# Substitutions in a minibinder against a Streptomycetaceae protein kinase

The target is a non-specific serine/threonine protein kinase from Streptomycetaceae.

Target sequence: MARNIGSRYTAHQILGRGSAGTVWLGEGPEGPVAIKLLREDLASDQELVGRFVQERTALLGLDHPHVVAVRDLVVDGNDLALVMTLVRGTDLRTRLDRERRLAPEAAVAIIADVADGLAAAHKAQIVHRDVKPENILLDMEGPLGPGGAHPPCSPTSASPS

Starting binder sequence: DNYKRLLKTAKGEYGPEVLKYLIKFIIEYQEYFADEFLKRFKAIVKKFKDEDDDIKDLYYKLQ

This is the structural model for those sequences.
């Protein structure tokens, strides 16, 4: 079921649900995007919306290979959404659960990449309340897919930088 | 190499804050990391433990 998000985006498929809202696979003017849509009951709380907008506006200026790029922030009626680059890789928590134990070389490469992303986020004065392993996406190859109709589930690439 | 990258970030701007987050993460997921990595990570943290009381507390929790 498709849902219009503002005037520029369409949300097609839920990718995940959380306590604050849902993440959708969607489409925008420049191709596929991830859309984090805040729950409607939370979006009607003006103080919470103000904090969300304030915390997320700084992300619009952050361009770093190990931080998910924020493309847009949509405030339209009771719709409050964060539009992000669609990341093809996997989050760090999912990789740890699947692999069970990291080789030393992979561990240090991942931790060094996370450290670089955290430093960049601090420099942009982004609040780190949601910076947990499950919220840091390991994207060594850029956005999810070149825009195919249904991108394959690619195995995570662990190319050292 | 990647240990040098990590040390450089730890010495750089916002290094203490970055390091605190990394230590907390590694404590929580310690069983997923090989002993060789943990030993070398602890050595990096040790270089900074006397510069920040929170890092000092976290360093001793790594053991």
């Amino acid at each position: 079921m498709a849902r219009n998000i503002g005037s520029r985006y369409t949300a097609h498929q839920i990718l995940g649900r959380g306590s604050a809202g849902t993440v959708w696979l969607g489409e925008g003017p420049e191709g596929p995007v991830a859309i984090k849509l805040l729950r409607e009951d939370l979006a009607s709380d003006q103080e919470l919306v103000g904090r969300f907008v304030q915390e997320r506006t700084a992300l619009l200026g952050l361009d770093h290979p190990h931080v998910v790029a924020v493309r847009d922030l949509v405030v339209d009626g009771n719709d409050l959404a964060l539009v992000m680059t669609l990341v093809r890789g996997t989050d760090l928590r999912t990789r740890l659960d699947r692999e069970r134990r990291l080789a030393p070389e992979a561990a240090v490469a991942i931790i060094a990449d996370v450290a670089d992303g955290l430093a960049a986020a601090h420099k942009a004065q982004i609040v780190h309340r949601d910076v947990k392993p499950e919220n840091i996406l390991l994207d060594m190859e850029g956005p999810l897919g070149p825009g195919g109709a249904h991108p394959p589930c690619s195995p995570t690439s662990a190319s050292p930088s | 190499d990647n240990y040098k990258r990590l040390l450089k970030t730890a010495k750089g701007e916002y290094g203490p804050e970055v390091l605190k987050y990394l230590i907390k993460f590694i404590i929580e997921y310690q069983e997923y990391f090989a002993d060789e990595f943990l030993k070398r990570f602890k050595a990096i943290v040790k270089k900074f433990k006397d510069e920040d009381d929170d890092i000092k507390d976290l360093y001793y929790k790594l053991q």

All structures and binding outcomes here are computed, not measured.

## Round 1

With histidine in place of Arg5 and tyrosine in place of Phe25 in the binder, predicted binding is far weaker, and no reliable pose emerges. In the starting design, which remains the parent, Arg5 forms salt bridges with target Asp113 and Asp116, while Phe25 lies against target Leu92, Ile111 and Pro133. Losing the positive charge or adding a hydroxyl to a nonpolar site could be responsible.

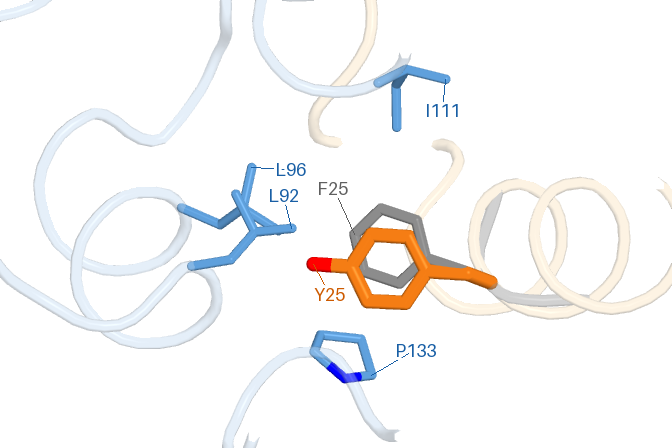
Tyrosine in place of binder Phe25, laid onto the parent's pose near target Leu92, Leu96, Ile111 and Pro133 (old side chain gray, new orange, target blue). Dashes in these pictures mark polar contacts in a single prediction; the text follows the consensus of the predictions, so the two can differ.

## Round 2

Proline in place of binder Asn2 is computed to be favorable, and this variant becomes the parent. Both residues touch target Val108 and Ala109, but proline may suit that nonpolar surface better and steady the start of the first helix. Elsewhere, binder Phe25 gains target Val131, Lys132 and Ile136, while binder Leu22 and Tyr29 lose target Val114 and Leu96, respectively.

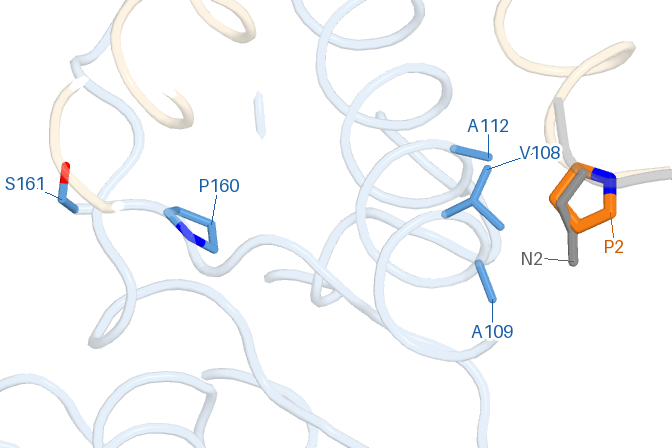
Proline in place of binder Asn2, near target Val108, Ala109 and Ala112.

## Round 3

With aspartate in place of Tyr21 and phenylalanine in place of Ile26, the binder is more likely to bind, by the model. In the second helix, Tyr21 rests against target His128, whereas Asp21 hydrogen-bonds to both His122 and His128. Binder Phe26 keeps the contact with target Ile111, which binder Phe25 loses. The hydrogen bonds are a plausible source of the gain, though neither substitution is tested alone. Both carry forward.

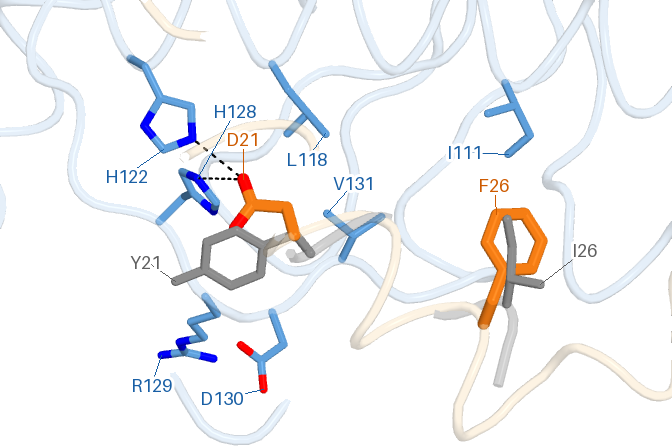
Aspartate and phenylalanine in place of binder Tyr21 and Ile26, with target Ile111, His122 and His128.

## Round 4

Valine in place of binder Glu31 leaves predicted binding essentially unchanged. Either side chain only grazes target Arg100 and Arg101, so the glutamate's charge appears to contribute little. The parent stays.

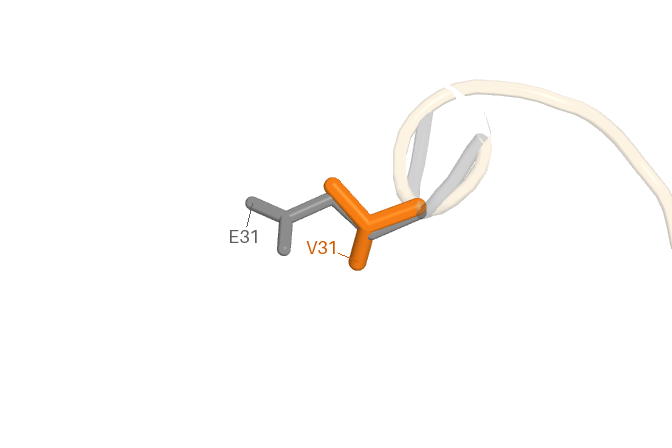
Valine in place of binder Glu31, with no target residue close enough to draw.

## Round 5

Methionine in place of binder Phe26, with arginine in place of Phe37, is computed to be strongly unfavorable. Met26 still touches target Ile111. In the third helix, Phe37 covers target Pro104, Ala107, Val108 and Ile111; Arg37 keeps only Pro104 and adds a salt bridge to Glu105. Backbone hydrogen bonds to target Leu102 also disappear. The salt bridge seems a poor exchange for the hydrophobic packing.

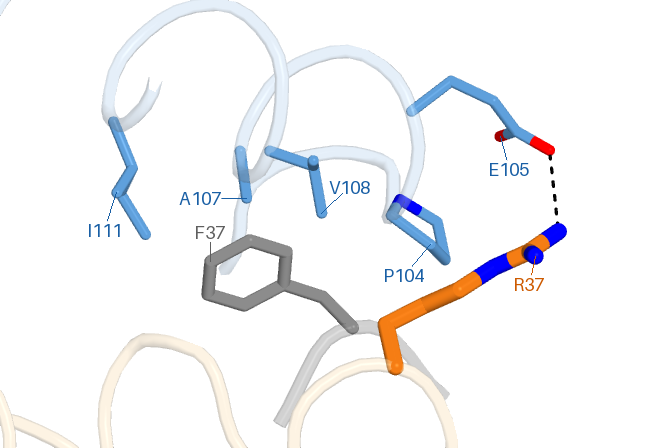
Arginine in place of binder Phe37, with target Pro104, Glu105, Ala107, Val108 and Ile111.

## Round 6

Aspartate in place of binder Lys4, with histidine in place of Tyr32, is computed to be roughly neutral and is not kept. Position 4 has no lasting target contact in either form. His32, like the tyrosine, touches target Leu96 and hydrogen-bonds to Leu102 backbone to backbone, a bond that needs no particular side chain.

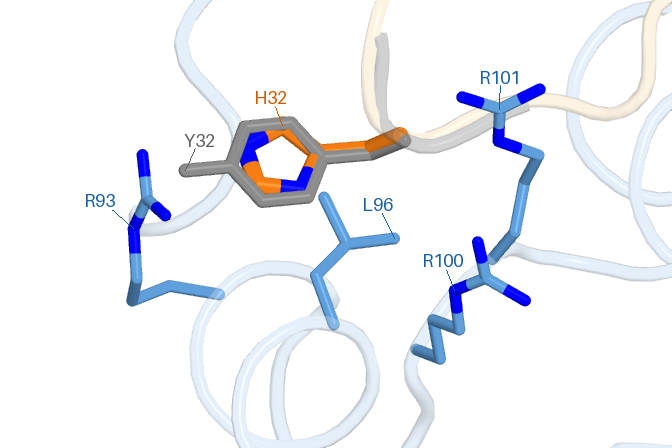
Histidine in place of binder Tyr32, near target Arg93, Leu96, Arg100 and Arg101.

## Round 7

With histidine in place of Tyr32 and isoleucine in place of Lys49, the binder is about as likely to bind as the parent, by the model. His32 again preserves the contacts with target Leu96 and Leu102, and neither residue at binder position 49 steadily engages the target. The parent is retained.

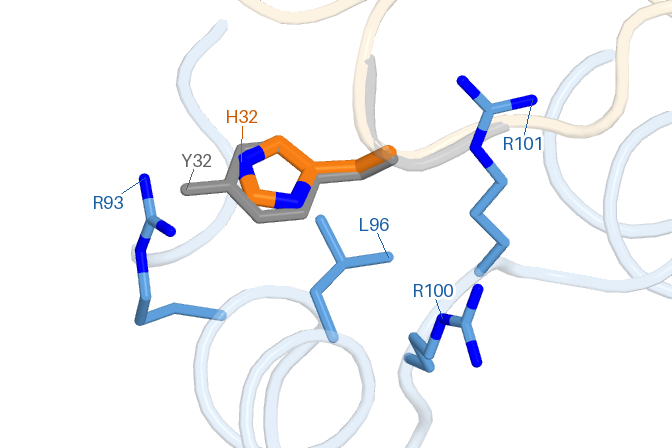
Target Arg93, Leu96, Arg100 and Arg101 around histidine in place of binder Tyr32.

## Round 8

Alanine in place of binder Glu17 and arginine in place of Phe26 make predicted binding weaker. Ala17 still touches target His122, but Arg26 gives up Ile111, probably because a charged group suits that hydrophobic surface poorly. Binder Phe25 regains target Ile111, while binder Phe33 and Ala34 lose their contacts with target Leu102.

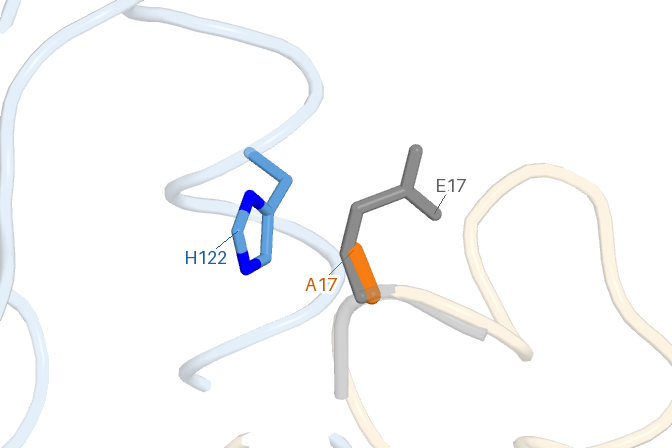
Alanine in place of binder Glu17, beside target His122.

## Round 9

Given leucine in place of Tyr14 and isoleucine in place of Phe25, the binder is much less likely to bind, by the model. Loop residue 14 trades target His122 and Lys123 for Ala119. Phe25 spans target Val131, Lys132, Pro133 and Ile136, but Ile25 reaches only Pro133. Both smaller side chains appear to cover less surface than the rings they replace.

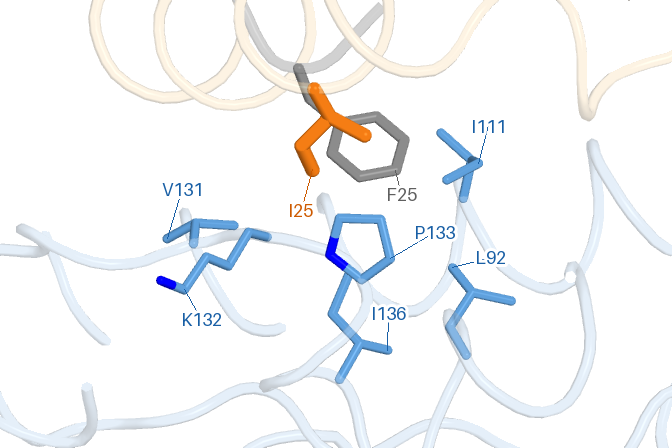
Isoleucine in place of binder Phe25, with target Val131, Lys132, Pro133 and Ile136.

## Round 10

Phenylalanine in place of binder Tyr3, with leucine in place of Phe33, is computed to be unfavorable. Phe3 maintains the contact with target Val108. In the loop after the second helix, Leu33 forms a backbone hydrogen bond to target Arg101 but loses the ring's packing against Leu102 and Ala107, which is the likelier cost.

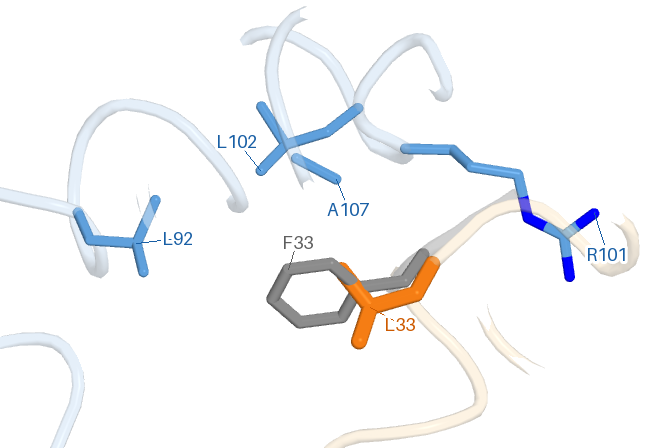
Leucine in place of binder Phe33, near target Arg101, Leu102 and Ala107.

## Round 11

With glutamate in place of binder Arg5 and arginine in place of Leu6, predicted binding is weaker. Glu5 loses the salt bridges to target Asp113 and Asp116, which presumably repel it. Arg6 pairs with Asp113 and touches Val108 and Ala112, but abandons the leucine's partner, Ile111. Moving the positive charge one position along apparently does not restore the parent's fit.

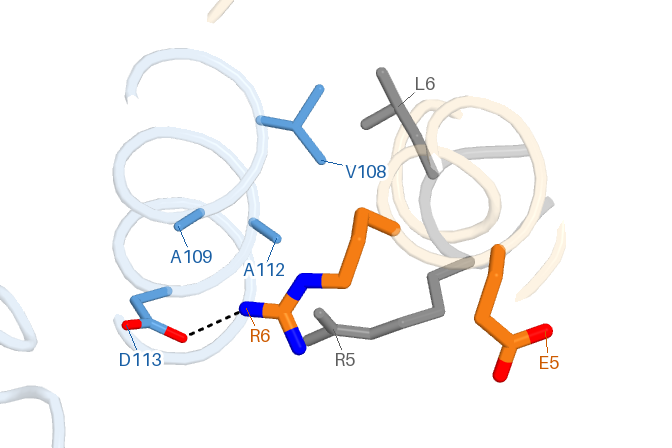
Glutamate and arginine in place of binder Arg5 and Leu6, with the parent laid onto the new pose near target Val108, Ala112 and Asp113.

## Round 12

Glutamate in place of Tyr3 and isoleucine in place of Thr9 leave the binder less likely to bind, by the model. Glu3 loses target Val108. Ile9 only brushes target Ala115 and lacks the hydroxyl with which threonine can hydrogen-bond to Asp116. Binder Tyr14 bonds to Asp116 instead but leaves target His122 and Lys123. Either substitution could explain the decline.

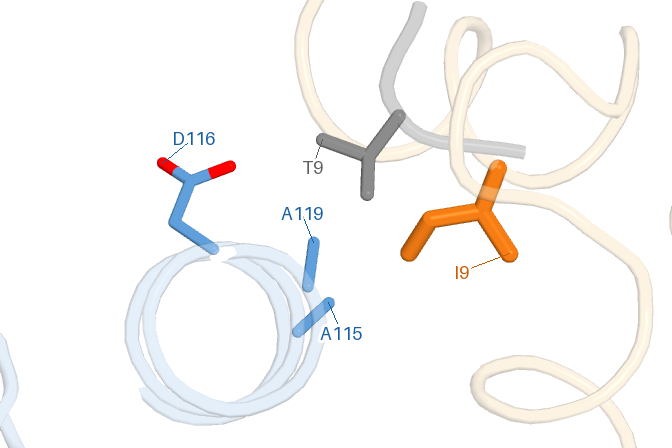
Isoleucine in place of binder Thr9, near target Ala115, Asp116 and Ala119.

## Round 13

Histidine in place of binder Arg5, with tyrosine in place of Phe33, is computed to be highly unfavorable. His5 keeps target Ala112 but, being shorter and mostly uncharged, forms no salt bridge to Asp113 or Asp116. Tyr33 retains target Leu102 and loses Ala107, and binder Ala34 loses its backbone bond to Leu102. As in round 1, the effect of His5 is not isolated.

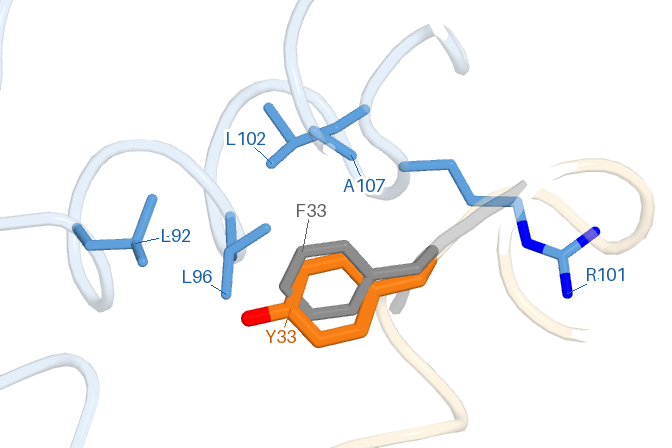
Tyrosine in place of binder Phe33, near target Leu96, Leu102 and Ala107.

## Round 14

With leucine in place of binder Pro2 and aspartate in place of Phe37, predicted binding is much weaker. The model cannot place this variant with confidence, so its contacts are unknown. In the parent, Pro2 touches target Val108 and Phe37 covers the nonpolar patch from Pro104 to Ile111. Together with round 5, this suggests that the patch rejects either charge.

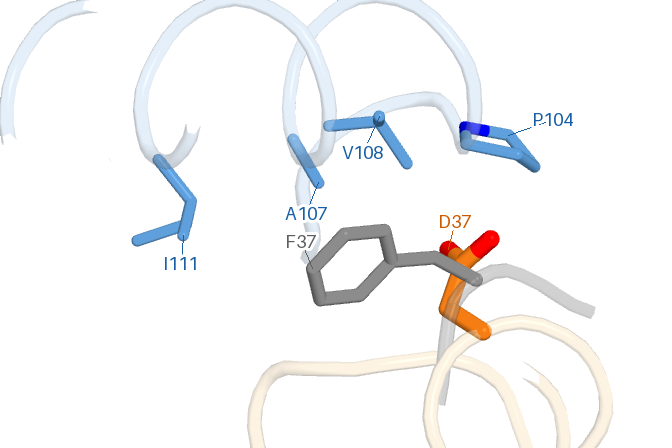
Aspartate in place of binder Phe37, with target Pro104, Ala107, Val108 and Ile111.

## Round 15

With arginine in place of binder Lys8 and histidine in place of Tyr32, predicted binding is stronger, and the variant becomes the parent. The contacts do not explain this: position 8 has no steady target partner before or after, and His32 keeps target Leu96 and Leu102. The neutral results with His32 in rounds 6 and 7 hint at a role for Arg8, but it is never tested alone.

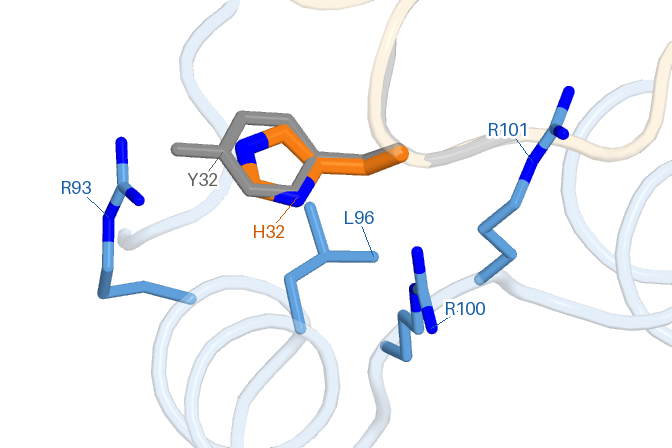
Histidine in place of binder Tyr32, with target Arg93, Leu96, Arg100 and Arg101 nearby.

## Round 16

Carrying histidine in place of Leu6 and leucine in place of Phe25, the binder is far less likely to bind, by the model, and has no dependable pose. His6 may be too polar to replace leucine against target Ile111, and Leu25 may be too small to span target Val131, Lys132, Pro133 and Ile136. The parent stands.

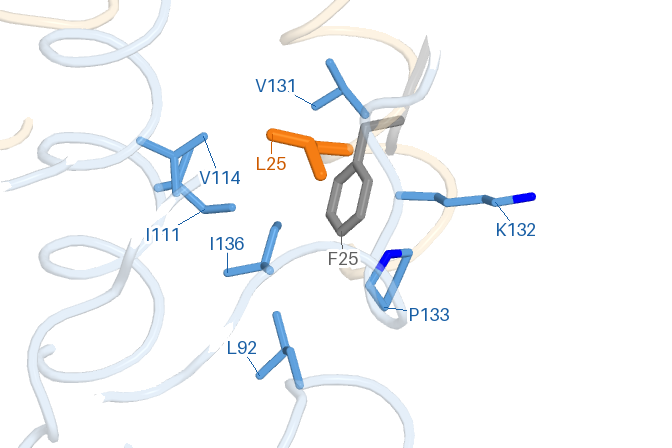
Leucine in place of binder Phe25, with target Ile111, Val131, Lys132, Pro133 and Ile136.

## What the predictions favor

The best design comes from round 15 and carries Pro2, Arg8, Asp21, Phe26 and His32. Its interface is modelled confidently, and its predicted binding is far stronger than that of the starting design.

Final binder sequence: DPYKRLLRTAKGEYGPEVLKDLIKFFIEYQEHFADEFLKRFKAIVKKFKDEDDDIKDLYYKLQ

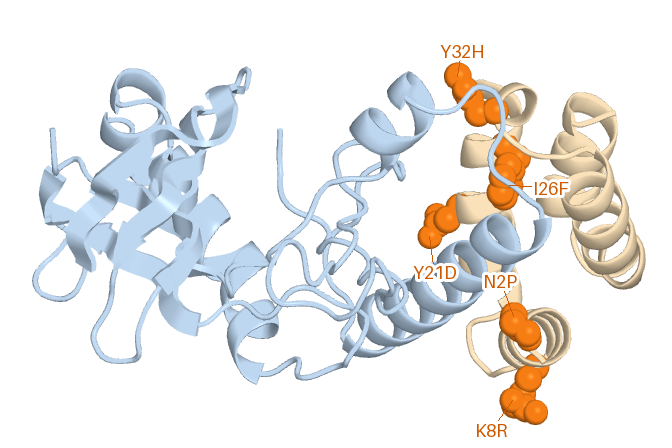
The final complex, with the target pale blue, the binder pale orange and side chains that differ from the start as orange spheres.

The predictions favor a hydrophobic core on the binder: Leu6, Leu22 and Phe26 against target Ile111, Pro2 and an aromatic residue 3 against target Val108, and phenylalanines at 25, 33 and 37. These rings cover, respectively, the target's loop around Pro133, its Leu102 and Ala107, and its patch from Pro104 to Ile111.

Around that core, they favor matched polar partners: binder Arg5 for target Asp113 and Asp116, binder Thr9 for Asp116, and binder Asp21 for target His122 and His128. Binder Tyr14 covers target His122 and Lys123, and the backbone at binder positions 32 and 34 bonds to target Leu102. Binder positions 4, 31 and 49 appear tolerant, and position 32 accepts tyrosine or histidine.

The model disfavors charge at binder positions 3, 6, 26 and 37, loss of the positive charge at 5, and either tyrosine or aliphatic side chains at 25 and 33. Each of these is seen only alongside a second substitution, so its individual cost remains an inference.